The starting design is a nanobody (VHH) of 116 residues, modelled against glutathione S-transferase from Monoraphidium neglectum.

Target sequence, possibly one domain of the protein: MKLYTNPLSRGQIVSWYLLELGVQAEEVILDFKAGEQKAPGYTDKFPFGQVPALEDGDLRLFESGAILLYLAERFPEASGVTTTEQRALAAQWVLFANATLSPAVFLESQRETQMPKVLGPLDKVLAGRDYLEGGKFGVADVAVSTCLGYIQMFLPHMDLSTWPNVVAYIDRISERPSYKATFGSPEVMNMAKEMTEKKAAAKE

Starting nanobody: EVQLVESGGGLVQAGGSLRLFCAASGFTVSNYLMAWLRQAPGKRREWVALITNKGKILYADSVKDRFTISRDNAKNTVSLQMNSLKPEDTAIYFCARIGAGPNDLWGQGTQVTVSS

Here is the predicted structure of the unmutated complex.
Amino acid sequence: MKLYTNPLSRGQIVSWYLLELGVQAEEVILDFKAGEQKAPGYTDKFPFGQVPALEDGDLRLFESGAILLYLAERFPEASGVTTTEQRALAAQWVLFANATLSPAVFLESQRETQMPKVLGPLDKVLAGRDYLEGGKFGVADVAVSTCLGYIQMFLPHMDLSTWPNVVAYIDRISERPSYKATFGSPEVMNMAKEMTEKKAAAKE
Amino acid sequence: EVQLVESGGGLVQAGGSLRLFCAASGFTVSNYLMAWLRQAPGKRREWVALITNKGKILYADSVKDRFTISRDNAKNTVSLQMNSLKPEDTAIYFCARIGAGPNDLWGQGTQVTVSS
């Protein structure tokens, strides 16, 4: 199994989930400055030139959400995703994270109107529960919490205090050793800080 | 049967050293993220040190440069060397295999008491 990734990319989402599953994959780090993700050797396998991408035998899979759902089903004893209903709920939250939550927070032109419409109901869902499904940490939490974790990386001054259950959820998930070892590692957080500072300086 | 058993806890004076051991059975420690966590009386359980399946090691800021986590793949054990111990290090120390729901596994813990 090979994971094509980069240290400051959505590839860290998959690296985190692989640790949570106890699954080993060869990590192939692509140099974005050298344009390796757009090179013919890569784009012949993955036509959109993006990371993360997964090879597992003859399977070539892109989209972080698709990779998460694949891994949850491929390793059902580790993931706890074993029924049609559990797969549907996992897909619901993965699609919510990538197609609803992420645009509502990170598309600046929509943020003022869409972010409260999404975080308000999410805050209510998280009231009185530690995790999104089944009372245990799982793939739904990986997908949703990484979208929320990107706020800390790229929008560090954003005030989330209006949604206290969302804040408590972010804090709870960020204390996981697996999160600290990958997605929320000091090296990833420092690289995100430097990127944000470079963008601010370039606007002068 | 999948188990984690901690040992090596005890009473030690401030400035002293102690080595904790974690023996795993029923699984291979090098396939997983293994961690040491601790819980002081009346406080939440907190992360101390971790070692990933690929050998990446991290420490909590409060123990950095004083504690060393290591893994012995031949013995299927994880250990925590604790140097320059302080009274605030007093806690029950847990060895854990960290993972999504069914993968999450904890030992019963070993008491470490640091007297002033």

Numbering runs sequentially along each chain, without antibody conventions. All structures and outcomes here are computed, not measured.

The nanobody's CDR1 lies against target Leu19, Gly22 and Gln24. CDR2 reaches target Gln24 to Glu27 and, with framework Trp47, covers the stretch from Pro177 to Glu187. CDR3 runs past target Glu20 toward Ala78 and Phe137.

Each round makes substitutions in the best design so far and is judged against it. They carry forward only if the variant ranks higher.

## Round 1

Problem: Binder Lys56 forms a salt bridge with target Glu187 and a hydrogen bond to the Ala181 backbone, while binder Leu58 rests on target Ala181 and Pro186. What do Lys56Asn and Leu58Pro do?

Solution: The variant scores far below the starting design and has no reliable pose. Asparagine cannot keep the salt bridge, and proline may distort the backbone. Either could be responsible.

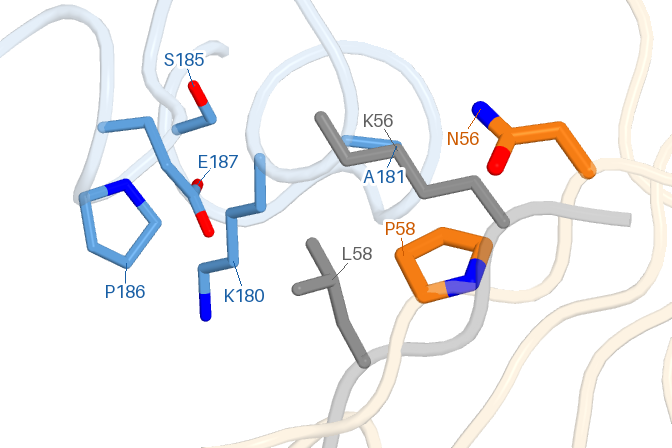
Lys56Asn and Leu58Pro near target Ala181, Pro186 and Glu187, with old side chains gray, new ones orange and target residues blue. In every panel, a dashed line is a polar contact in that particular model; the text counts only contacts that most of the models share.

## Round 2

Problem: Binder Tyr32 lies on target Gly22. Binder Asn103 touches target Ala78 and hydrogen-bonds to the Glu20 and Leu21 backbone. How do Tyr32Leu and Asn103Phe fare?

Solution: They rank much lower. Leu32 only grazes target Gly22, and Phe103 trades the hydrogen bonds for packing on target Lys136. Binder Lys56 also loses its salt bridge, so the cost may extend beyond the substituted positions.

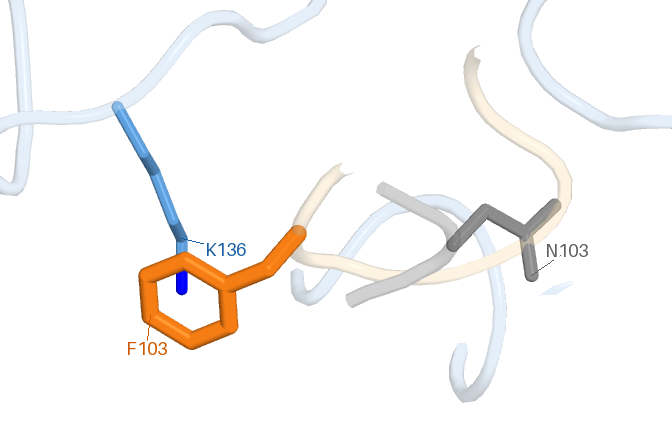
Asn103Phe beside target Lys136, with the old binder laid onto the new pose.

## Round 3

Problem: Binder Leu33 nestles against target Leu19, Pro177 and Ser178, and binder Lys56 pairs with target Glu187. What follows from Leu33Thr and Lys56Tyr?

Solution: The design falls far below the start, and its placement is uncertain. Threonine offers less nonpolar surface and tyrosine has no positive charge, so both contacts plausibly suffer.

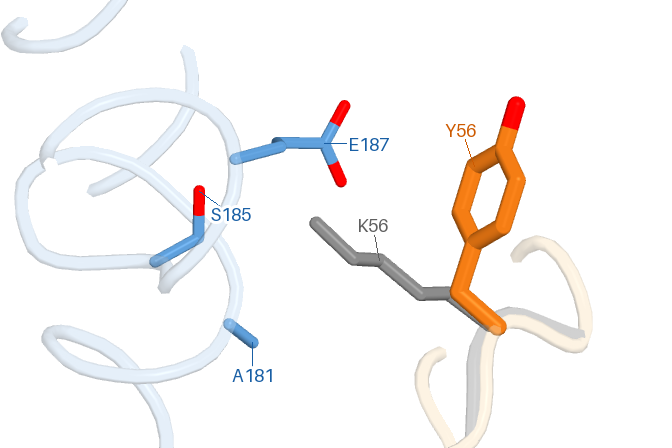
Lys56Tyr near target Ala181, Ser185 and Glu187, with the variant laid onto the earlier pose.

## Round 4

Problem: The backbone of binder Gly99 hydrogen-bonds to target Arg176, while binder Ala100 touches target Glu20 and bonds to it through its backbone. What about Gly99Leu and Ala100Met?

Solution: This pair scores above the start and is carried forward. Met100 keeps the backbone bonds and spreads across target Tyr17, Glu20, Leu21, Ser79, Phe137 and Gly138. Leu99 only brushes the surface. The flexible methionine filling a partly hydrophobic pocket is the likelier cause, though the two are not separated.

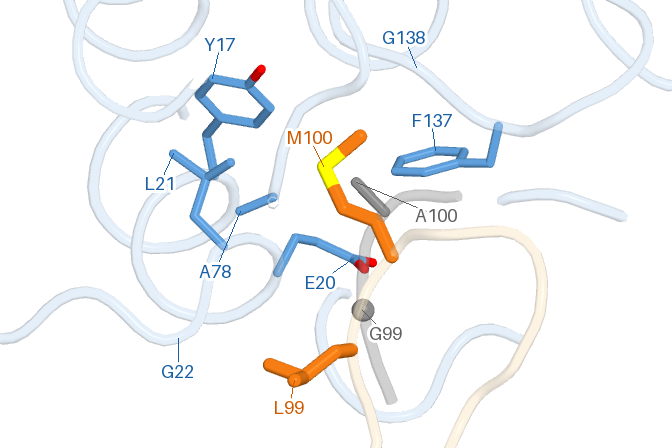
Gly99Leu and Ala100Met among target Tyr17, Glu20, Leu21 and Phe137.

## Round 5

Problem: Binder Asn53 now hydrogen-bonds to target Gln24, and binder Leu99 skims target Leu19 to Gly22 and Arg176. How do Asn53Gly and Leu99Lys compare?

Solution: They rank far lower, with no dependable pose. Glycine removes the bonding side chain, and lysine may sit poorly near target Arg176.

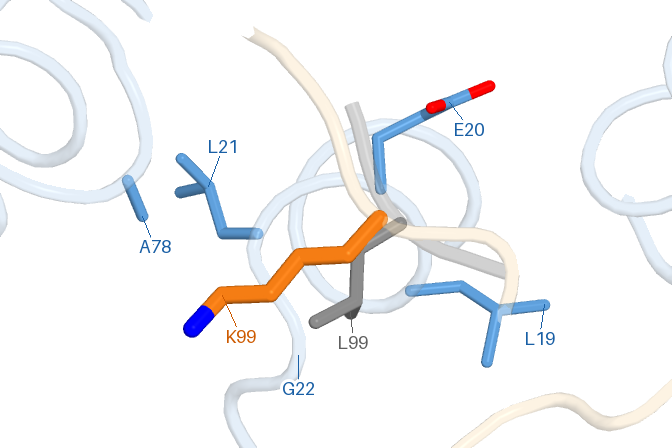
Leu99Lys beside target Leu19, Glu20, Leu21 and Gly22.

## Round 6

Problem: Binder Leu33 sits against target Leu19, Pro177 and Ser178, and binder Met100 occupies the pocket by target Tyr17 and Phe137. Where do Leu33Trp and Met100Arg rank?

Solution: Far below the best design so far, and the complex cannot be placed with confidence. Tryptophan may be too bulky, and arginine would bring charge into a partly nonpolar pocket.

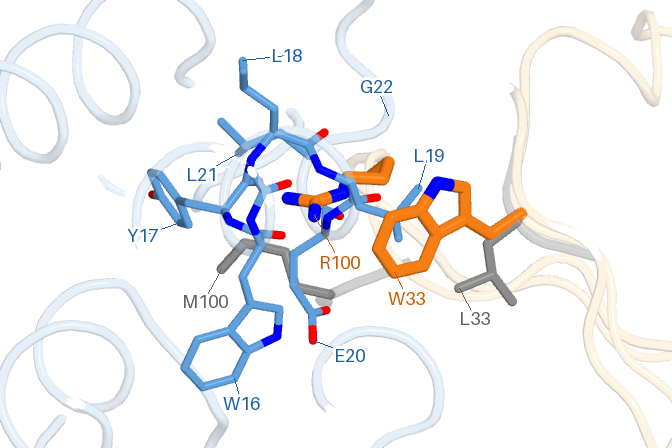
Leu33Trp and Met100Arg near target Tyr17, Leu19, Glu20 and Leu21, with the variant laid onto the earlier pose.

## Round 7

Problem: Binder Ile98 touches target Pro177, while binder Asn103 no longer has a consistent partner. What do Ile98Leu and Asn103Gln change?

Solution: The variant ranks higher and becomes the best design so far. Leu98 stays on target Pro177, and the longer Gln103 hydrogen-bonds to the target's Glu77 backbone. Binder Trp47 and Thr52 also regain packing, so a better overall fit may contribute.

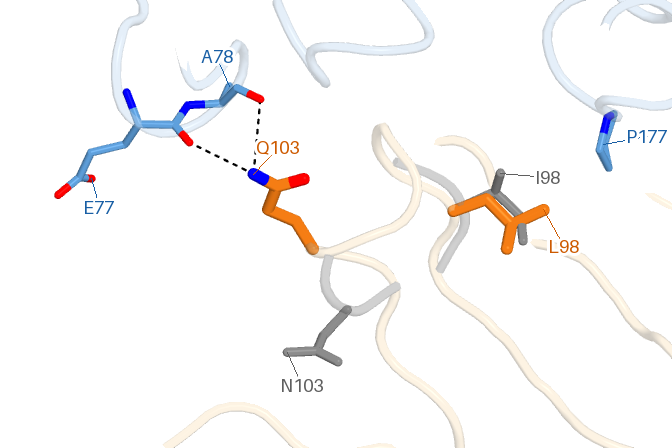
Ile98Leu and Asn103Gln with target Glu77, Ala78 and Pro177.

## Round 8

Problem: Binder Lys54 hydrogen-bonds to the target's Ala25 backbone, and binder Pro102 grazes target Lys136. How do Lys54Gln and Pro102Glu score?

Solution: Below the best design so far. Gln54 keeps the bond and touches target Glu27, but Glu102 forms no salt bridge with target Lys136. Binder Asn31 and Met100 lose backbone hydrogen bonds, which may explain the decline.

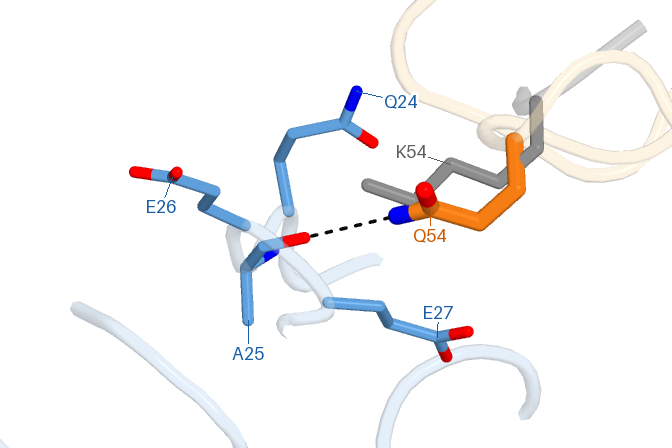
Lys54Gln beside target Gln24, Ala25, Glu26 and Glu27.

## Round 9

Problem: Binder Leu58 covers target Lys180, Ala181 and Pro186, and binder Pro102 still hardly meets target Lys136. What happens with Leu58Val and Pro102Asp?

Solution: The design scores above its parent, and both substitutions are kept. Val58 retains target Ala181 and Pro186, while Asp102 forms a salt bridge with target Lys136. The charge pair may help, but its share is unknown, and binder Met100 and Gln103 give up some hydrogen bonding.

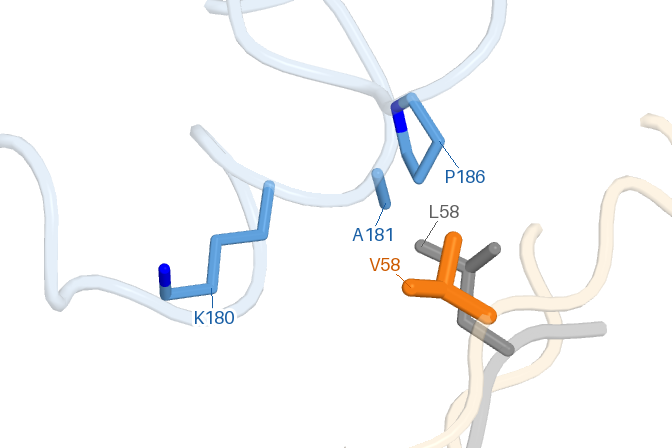
Leu58Val against target Lys180, Ala181 and Pro186.

## Round 10

Problem: Binder Asn53 bonds to target Gln24, and binder Asp102 pairs with target Lys136. What is the effect of Asn53Lys and Asp102Arg?

Solution: The variant ranks much lower and lacks a trustworthy pose. Arginine could repel target Lys136, and lysine may be a poor stand-in for the compact amide at 53.

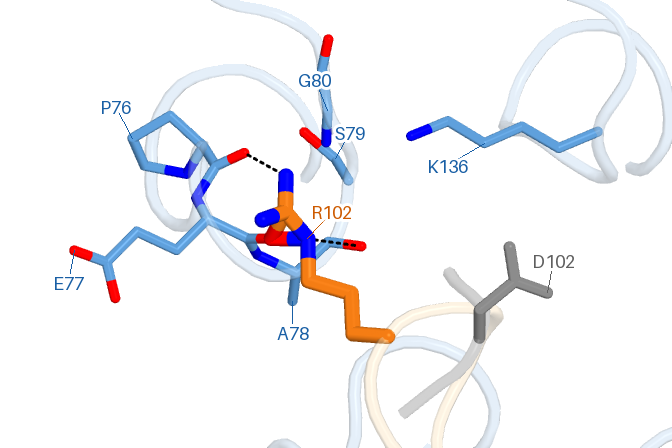
Asp102Arg near target Glu77, Ala78, Ser79 and Lys136.

## Round 11

Problem: Binder Asn31 touches target Gln24 and bonds to it through its backbone, while binder Gln103 skims target Glu77 and Ala78. How do Asn31Arg and Gln103Asn fare?

Solution: They score about level, so neither is kept. The contacts are unchanged, probably because a backbone bond depends little on the side chain and position 103 is now peripheral.

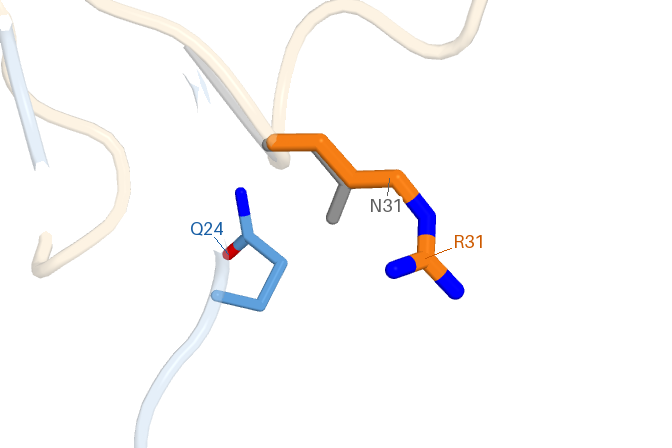
Asn31Arg beside target Gln24.

## Round 12

Problem: Binder Leu50 rests on target Pro177, and binder Asp102 pairs with target Lys136. What do Leu50Phe and Asp102Leu bring?

Solution: A score far below the best design so far. Phe50 extends its contact to target Lys180 and Ala181, while Leu102 finds no lasting partner. The ring may crowd the helix, or leucine may be unsuited to a polar edge.

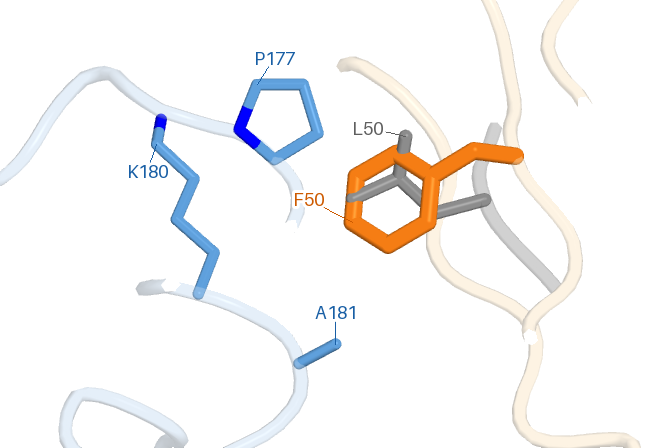
Leu50Phe against target Pro177, Lys180 and Ala181.

## Round 13

Problem: Binder Leu99 brushes target Leu19 to Gly22, and binder Asp102 has its salt bridge to target Lys136. How do Leu99Gln and Asp102Tyr rank?

Solution: Much lower. Gln99 touches target Leu21 and bonds to its backbone, but Tyr102 makes no stable contact, and binder Asn31 and Asn53 lose their bonds to target Gln24. The new bond may come at the expense of the wider fit.

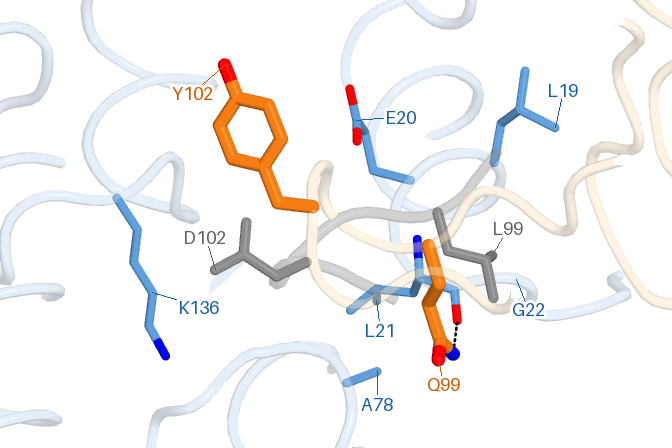
Leu99Gln and Asp102Tyr with target Glu20, Leu21, Gly22 and Lys136.

## Round 14

Problem: Binder Tyr32 lies on target Gly22, which binder Leu99 also grazes. What follows from Tyr32Leu and Leu99Arg?

Solution: The pair ranks far lower. Arg99 now contacts target Gly22, leaving Leu32 to graze target Gln24, and binder Leu33, Thr52 and Asn53 lose contacts. A flat ring probably suits the exposed glycine backbone better, although arginine may share the blame.

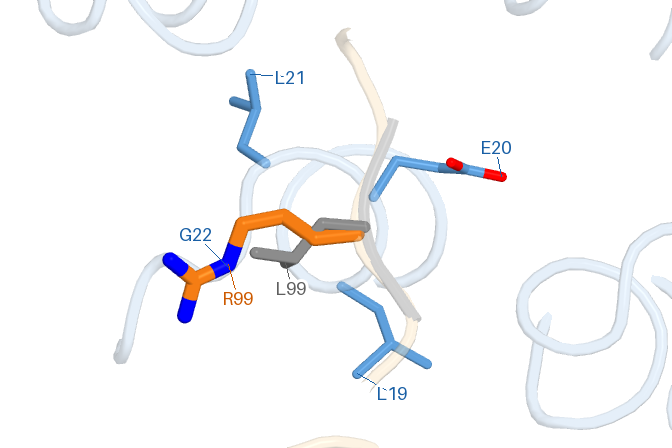
Leu99Arg beside target Leu19, Glu20, Leu21 and Gly22.

## Round 15

Problem: Binder Tyr32 covers target Gly22, and binder Val58 touches target Ala181 and Pro186. What about Tyr32Phe and Val58Ala?

Solution: The variant scores below the best design so far. Phe32 preserves the ring contact, whereas Ala58 no longer holds the target. Lost packing at 58 seems likelier to matter, though the missing hydroxyl cannot be excluded.

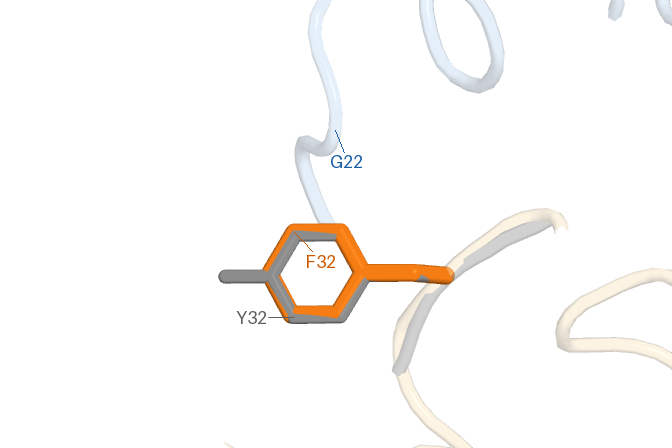
Tyr32Phe against target Gly22.

## Round 16

Problem: Binder Lys54 bonds to the target's Ala25 backbone and touches Glu27, while binder Asp102 pairs with target Lys136. How do Lys54His and Asp102Asn compare?

Solution: The ranking is essentially unchanged, and they are not carried forward. His54 keeps both contacts, and Asn102 loses the salt bridge. This suggests that compact size matters more than charge at 102, unless histidine offsets a loss.

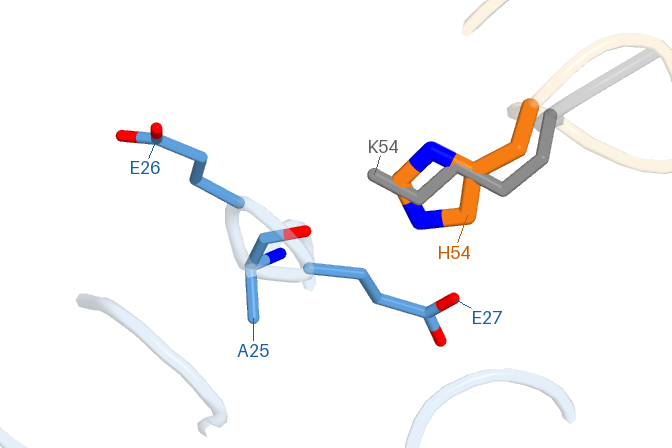
Lys54His beside target Ala25, Glu26 and Glu27.

## Round 17

Problem: Binder Met100 contacts target Tyr17, Glu20, Leu21, Ser79 and Phe137, and binder Gln103 skims target Glu77 and Ala78. What do Met100Ala and Gln103Asn do?

Solution: They rank lower. Ala100 retains only target Glu20, Asn103 remains peripheral, and binder Asp102 loses its salt bridge. Since Gln103Asn was part of a neutral pair in round 11, the emptied pocket is the probable cause.

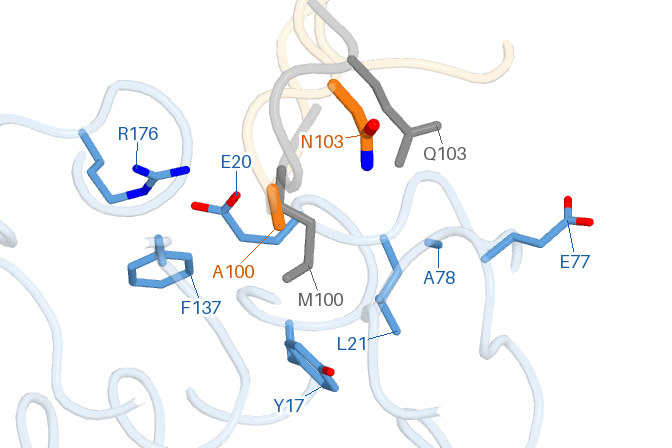
Met100Ala and Gln103Asn with target Tyr17, Glu20, Leu21, Glu77 and Phe137.

## What this target wants

The best design overall comes from round 9 and carries Leu58Val, Ile98Leu, Gly99Leu, Ala100Met, Pro102Asp and Asn103Gln. It scores far above the start, with a confidently predicted interface.

Final nanobody: EVQLVESGGGLVQAGGSLRLFCAASGFTVSNYLMAWLRQAPGKRREWVALITNKGKIVYADSVKDRFTISRDNAKNTVSLQMNSLKPEDTAIYFCARLLMGDQDLWGQGTQVTVSS

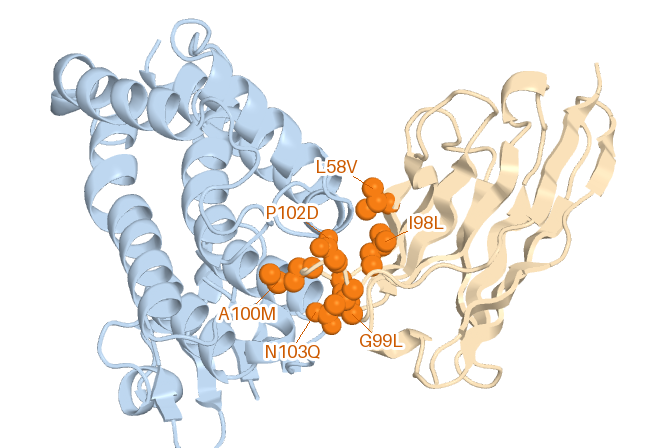
The final complex, with the target pale blue, the binder pale orange and side chains that differ from the start as orange spheres.

Substitutions always came in pairs, so preferences at single positions are inferences. The predictions favor a long, nonpolar side chain at binder 100, filling the pocket by target Tyr17, Leu21 and Phe137. They favor medium aliphatic residues at binder 33, 50, 58 and 98, which join Trp47 over the target's Pro177 to Pro186 surface.

Around this core, the favored binder has an aromatic ring at 32 on target Gly22, Asn53 bonding to target Gln24, Lys56 facing target Glu187, leucine at 99 and a compact polar residue at 102. Binder positions 31, 54 and 103 appear to allow some polar alternatives.

The predictions disfavor long polar side chains at 99, bulky or positive ones at 102, arginine or alanine at 100, large rings at 33, 50 and 103, and proline or alanine at 58.